Biochemist: How does a small helical binder cover a site where oily and aromatic side chains lie among charges of both signs? The target is an Inovirus Gp2 family protein from Rhodobacterales, possibly one domain of it.

Its sequence is: MIQSALKHFYLRHPVPNPINITLTQKQVVDGQRIDDEISSANFRHFRNLLNSHLFGNAYKRHGRQLAMLVVRENGAWHRHHIHAIIEKPDHLTIEEFIALVLDCWTKTRFGYREHHFEQPTTQERKTGWLNYLLKKRSKDDLASSIDWANSTCFERR

The starting minibinder is: MTKKEREAIKKRNRKLNRESIKFFKEVIKELKKKPKTKSNKRDLALMKRLVREFEGLIKRSLQ

Backbone model:
Amino acid sequence: MIQSALKHFYLRHPVPNPINITLTQKQVVDGQRIDDEISSANFRHFRNLLNSHLFGNAYKRHGRQLAMLVVRENGAWHRHHIHAIIEKPDHLTIEEFIALVLDCWTKTRFGYREHHFEQPTTQERKTGWLNYLLKKRSKDDLASSIDWANSTCFERR
Amino acid sequence: MTKKEREAIKKRNRKLNRESIKFFKEVIKELKKKPKTKSNKRDLALMKRLVREFEGLIKRSLQ
């Protein structure tokens, strides 16, 4: 039920200029093992770094920010990856954007350099990635797999 | 754009906003089943705020 409702919402309010990216996380830092709470806080730090770099006071004072859909890996008993759809700003090339994303990500406490990305060029690829992420997570717990607070695509723009 | 066309767009947008509210309420229902962790409480509060915001869109569209 949530899977189809989320897909319907996303297709009406898609992330513009979307980049499909998989970010990886350190499992243990200073004796602290990653979990959903720490992962969400770490991603919030990343999101603040990225948006502050891009938008400065427009972000800090007025909330201008990139749209994102953030899905946590929900396989085995470890959650190691974040699958995201992140808006690329128009003024950066894909190479410049990914370099910035990785720079911001690796500055976070749990961010790791290993990653994958794809810039989908067709509606079929954009929809296919979304369908894949949501279908796989629906078997476990989609409501817990989505990082709702960091998924800024649900905010009005 | 004509007045008729503007009202048709508003009516379509209200319908879509009602569907969004239905979606957010489904998420709220599922989040209420989860342990009351800090993250789940935050997510629940966010979804409730989004429902109120979209209800506001519908109300203003009817004015």

Structural biologist: It has to bury greasy surface without stranding charges away from water. At the start, its two helices lie against target residues including F9, W148, F154 and E155. All structures and binding changes here are predictions, not measurements.

Biochemist: What does L16→F do in the binder's first helix?

Structural biologist: It is predicted to be harmful. Leucine only grazes target R12, while phenylalanine lies against target T152, C153 and F154 with the binder docked differently, apparently less favorably. The starting design remains the current lead.

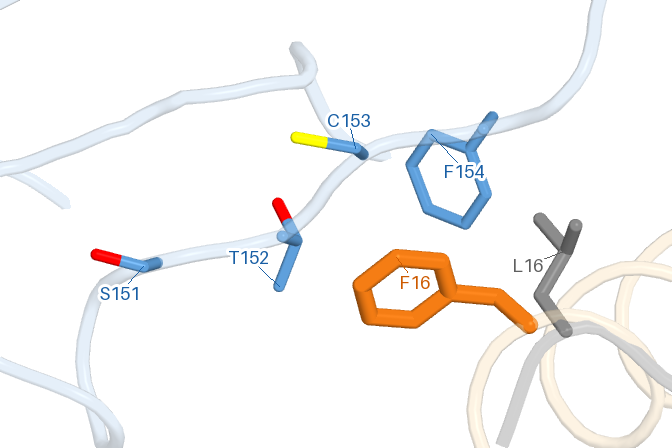
L16→F near target T152, C153 and F154, with the old binder overlaid on the new pose, the old side chain gray, the new orange and target residues blue. Here and below, any dashes link polar atoms that lie close in one sampled model; the discussion ignores those that don't recur across predictions.

Biochemist: And E19→D, in the same helix?

Structural biologist: This mutant is expected to be a weaker binder. Glutamate has no steady partner, and aspartate just brushes target R12. Binder L57 also loses its packing against target R156, which may contribute.

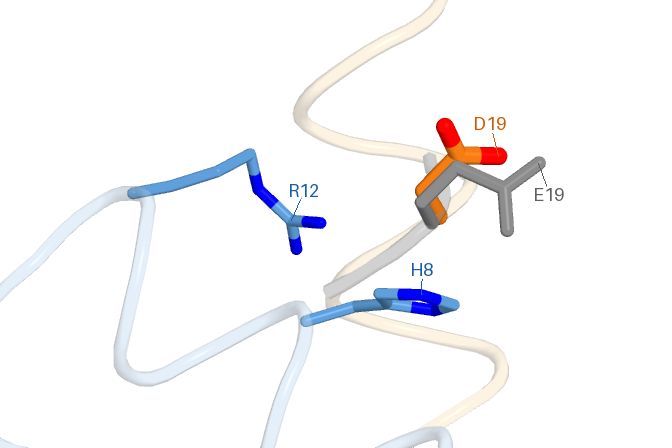
E19→D near target H8 and R12.

Biochemist: Suppose E19→D comes with nearby F23→L and second-helix L50→K?

Structural biologist: Together they are predicted to stabilize the complex, and this becomes the current lead. The binder shifts, and its D19 meets target F9, forms a salt bridge with R12 and hydrogen-bonds to H13. Binder L23 keeps target A5, L6 and F154 but releases F9 and W148, while position 50 leaves target E155 and skims W148 and A149. Binder L16 gains target F9 and H13. No single swap can take the credit.

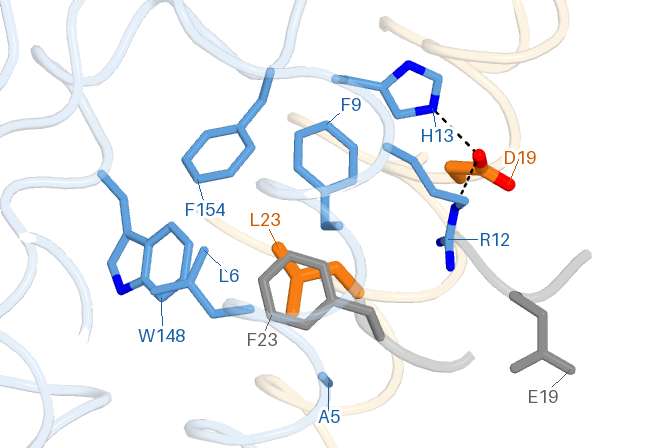
F23→L and E19→D among target A5, L6, F9, R12, H13, W148 and F154.

Biochemist: From there, what about M47→V in the second helix?

Structural biologist: It is predicted to destabilize the complex. Both side chains touch target W148, but the binder moves and its L16 loses target F9 and H13. Perhaps the shorter valine reaches the tryptophan only at that cost.

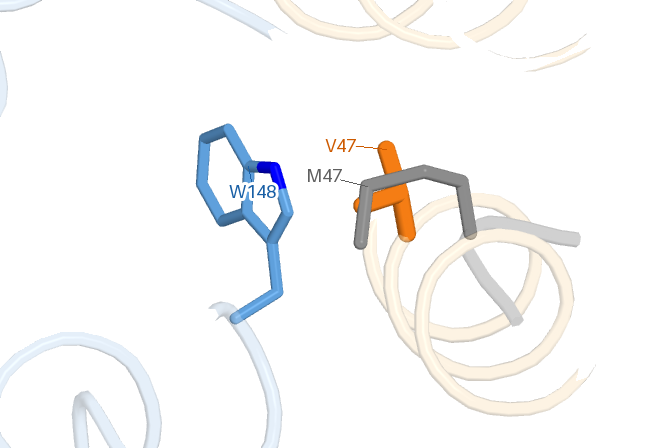
M47→V beside target W148.

Biochemist: How does E30→Y fare, late in the first helix?

Structural biologist: It is predicted to be harmless, and is not kept. Tyrosine retains target I2, adds A143, and replaces a like-charge approach to target D140 with a hydrogen bond to its backbone. The contacts don't explain why this brings no gain.

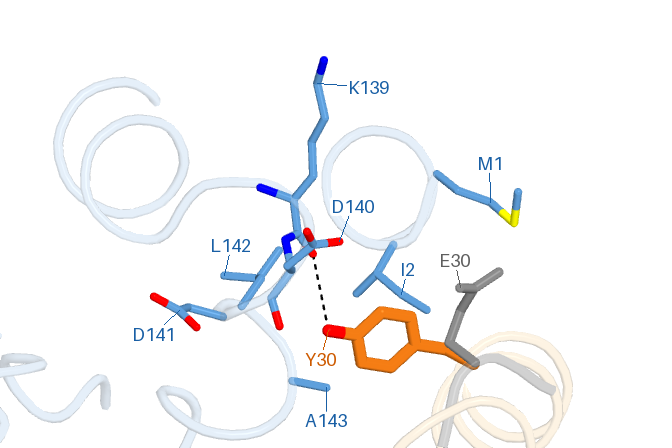
E30→Y near target I2, D140 and A143.

Biochemist: And R42→A in the second helix?

Structural biologist: Predicted binding is about unchanged, so the current lead stands. Alanine gives up a salt bridge with target E37, suggesting that this pair contributes little.

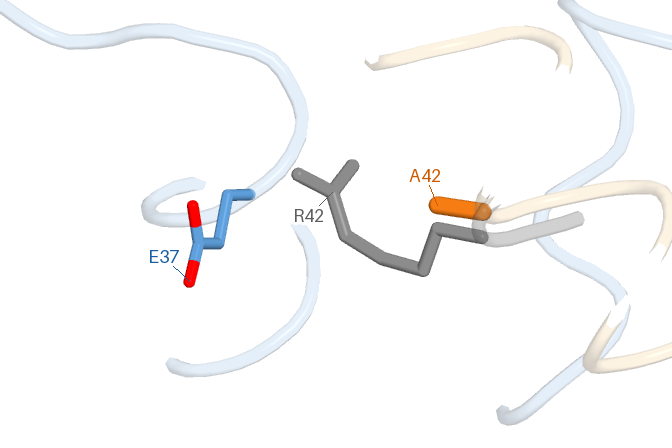
R42→A beside target E37.

Biochemist: What about L23→V and K33→R in the first helix, with M47→E in the second?

Structural biologist: The combination is predicted to be harmful. Binder V23 trades target A5 for F9 and W148, position 33 has no steady partner either way, and E47 loses target W148. Replacing oily methionine with a charge is a plausible cause, but these swaps aren't separated.

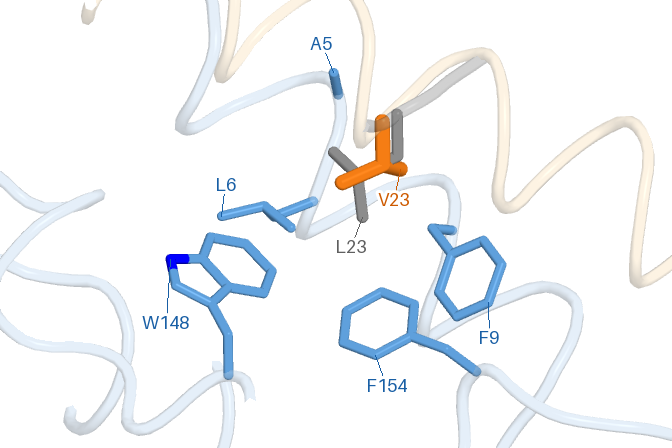
L23→V among target A5, L6, F9, W148 and F154.

Biochemist: What does L16→F do on the current lead?

Structural biologist: Here it is predicted to be helpful, and it is carried forward. Leucine already sits against target F9, H13, F154 and E155, and phenylalanine keeps these while releasing R156. Binder K50 also gains a salt bridge with target E155. The ring probably suits this pose because it already faces aromatic neighbors, unlike in the starting design.

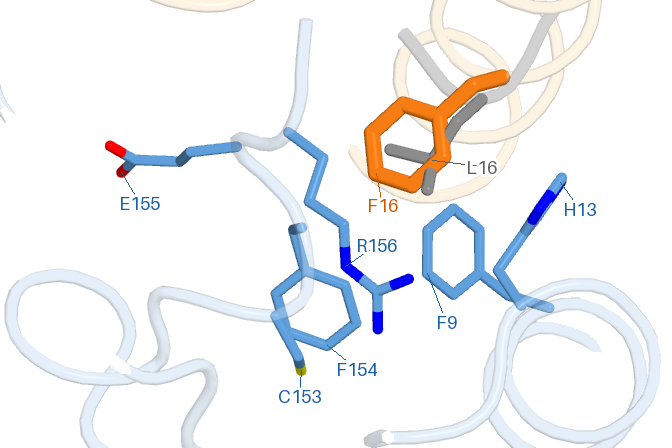
L16→F among target F9, H13, F154, E155 and R156.

Biochemist: And D19→P, a helical turn along?

Structural biologist: That is expected to be a far weaker binder. Proline loses the salt bridge to target R12, the hydrogen bond to H13 and the contact with F9. Lacking a backbone NH, it may also disturb the helix.

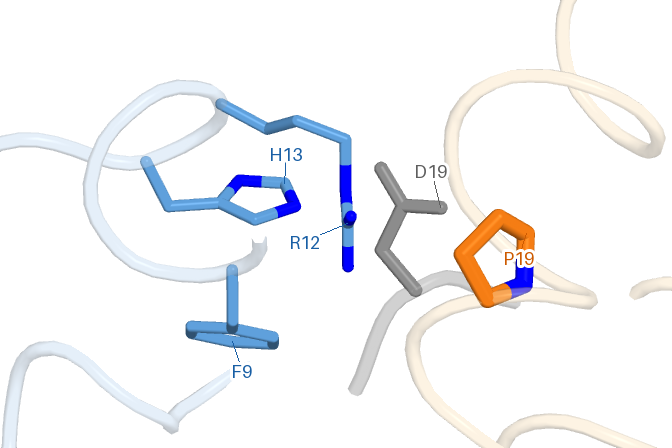
D19→P near target F9, R12 and H13.

Biochemist: What happens with N17→Y in that helix?

Structural biologist: This mutant is expected to be a stronger binder and becomes the current lead. Asparagine hardly reaches target R156, whereas tyrosine rests against it and hydrogen-bonds to the backbone of target R157. A broad ring with a polar tip plausibly suits this arginine-rich tail.

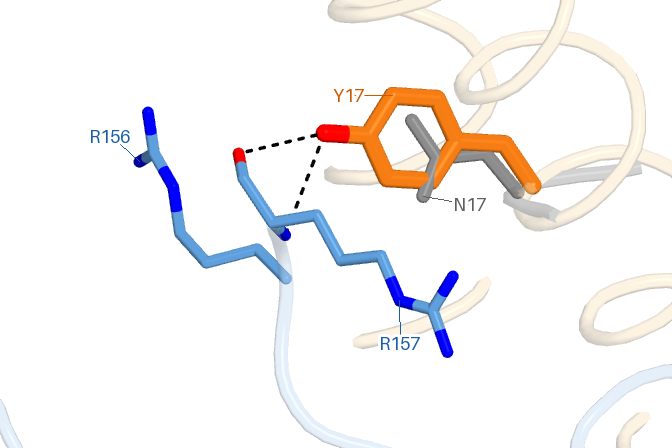
N17→Y beside target R156 and R157.

Biochemist: And L23→P, also in the first helix?

Structural biologist: It is predicted to be very harmful. Leucine nestles among target A5, L6, F9 and F154. With proline the binder cannot be placed reliably, so its contacts are unknown, though a disrupted helix is a reasonable guess.

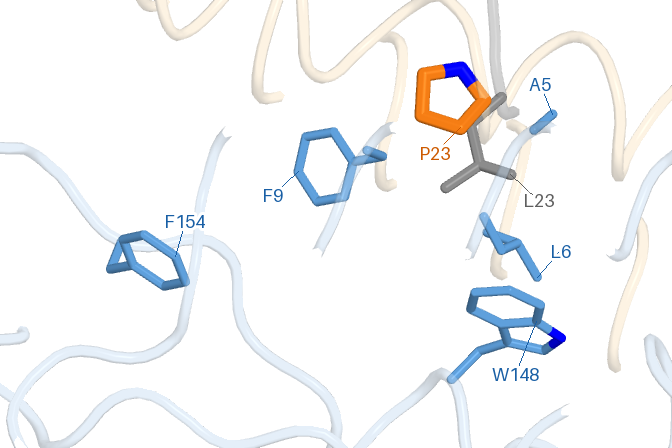
L23→P with target A5, L6, F9, W148 and F154.

Biochemist: In the second helix, what does K50→R do?

Structural biologist: It is predicted to destabilize the complex greatly. Lysine pairs with target E155, but arginine lies on target W148 in a different docking arrangement. Positive charge alone seems insufficient.

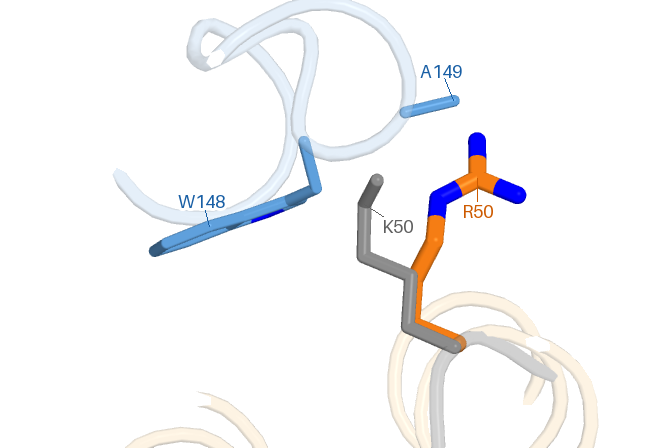
K50→R near target W148 and A149, with the old binder overlaid on the new pose.

Biochemist: And L57→I, farther along?

Structural biologist: That swap is predicted to be harmless, but is not adopted. Both isomers lean on target R156, which seems to tolerate either shape.

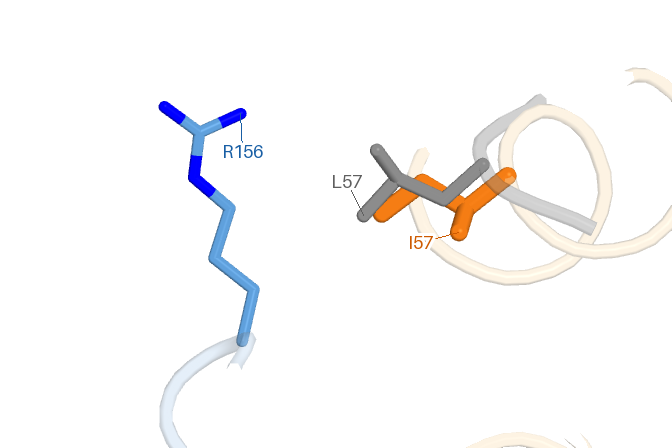
L57→I beside target R156.

Biochemist: What about D43→Y, early in that helix?

Structural biologist: It is expected to give a weaker binder. Tyrosine keeps target W148 and adds a hydrogen bond to R72. However, binder F16 and Y17 lose target R157, and binder E53 loses its salt bridge with target R156. Those distant losses may outweigh the local gain.

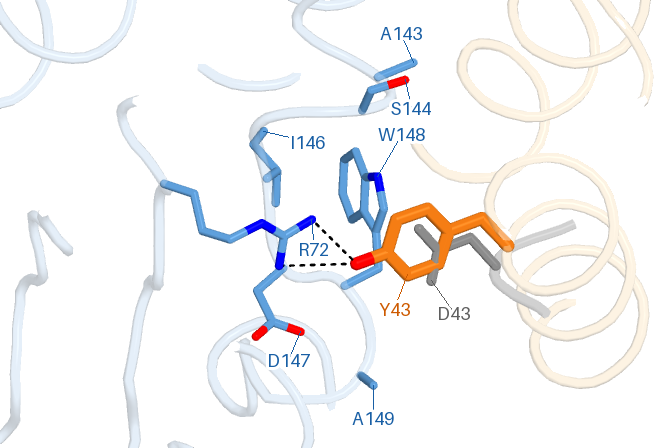
D43→Y near target R72 and W148.

Biochemist: How does K50→E fare?

Structural biologist: It is predicted to be severely harmful. The salt bridge with target E155 disappears, and glutamate meets target W148 in another pose. Charge repulsion could contribute, but since arginine also fares badly, losing lysine's particular fit is the likelier shared cause.

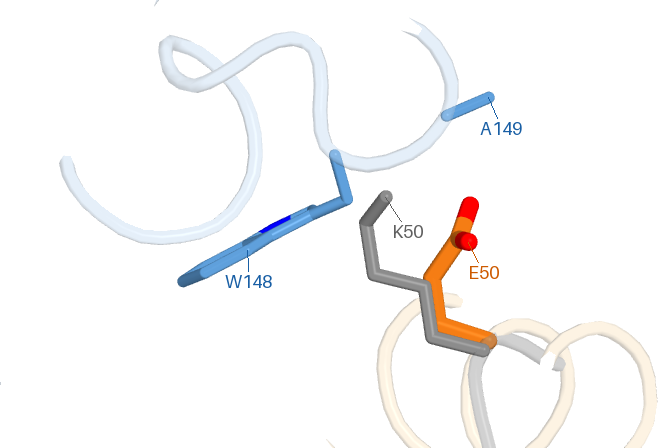
K50→E near target W148 and A149, with the old binder overlaid on the new pose.

Biochemist: And K15→R in the first helix?

Structural biologist: It is predicted to be neutral, so lysine stays. Arginine adds packing against target R12 but still puts two positive charges close together. Elsewhere, binder K34 loses its salt bridge with target D141.

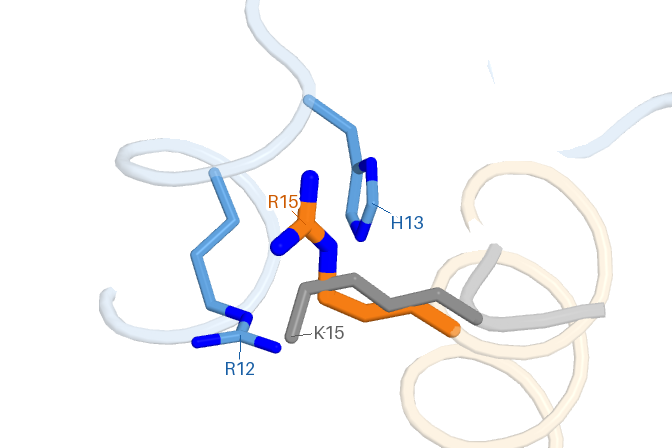
K15→R near target R12 and H13.

Biochemist: What does V27→I do in the same helix?

Structural biologist: It is predicted to destabilize the complex sharply. Both residues touch target I2 and W148, and binder E26 gains target A5. Yet binder F16 loses target R157, and binder Y17 loses both R156 and R157. The extra carbon may nudge the helix off the target's tail.

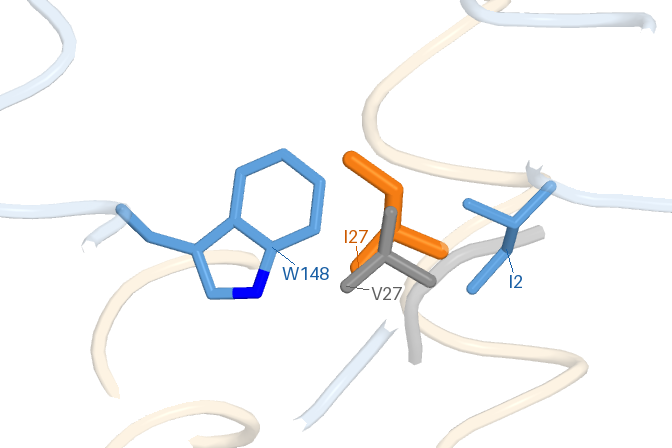
V27→I beside target I2 and W148.

Biochemist: Which design comes out best overall?

Structural biologist: The one carrying L16→F, N17→Y, E19→D, F23→L and L50→K. It is expected to be a far stronger binder than the start, and its interface is modelled with confidence.

Its sequence is: MTKKEREAIKKRNRKFYRDSIKLFKEVIKELKKKPKTKSNKRDLALMKRKVREFEGLIKRSLQ

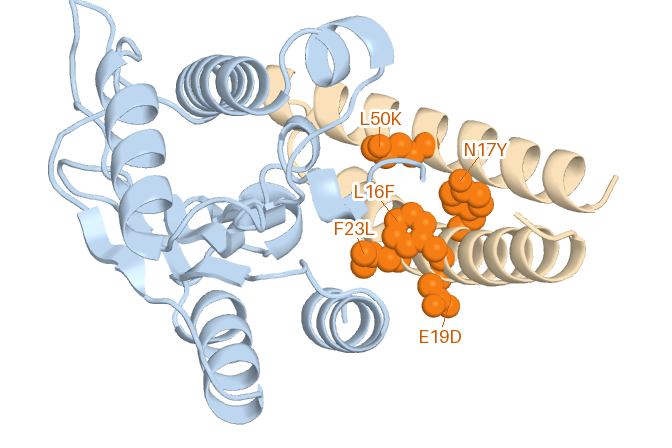
The final complex, with the target pale blue, the binder pale orange and side chains that differ from the start as orange spheres.

Biochemist: So what does this target want from a binder?

Structural biologist: The predictions favor an aromatic ring at binder position 16 against target F9, H13 and F154, and tyrosine at 17 against target R156 and R157. They favor well-fitted nonpolar side chains in the middle: leucine at 23 by target A5, L6 and F154, with valine at 27 and methionine at 47 on target W148. Among charged pairs, they favor binder D19 with target R12 and binder K50 with target E155. These preferences depend on the pose, since neither F16 nor D19 is predicted to help the starting design alone.

Binder positions 15, 30, 42 and 57 tolerate the swaps tried. The predictions disfavor proline at 19 or 23, isoleucine at 27, tyrosine at 43, valine at 47, and arginine or glutamate at 50. They also caution against gaining a local contact at the expense of the hold on the target's tail.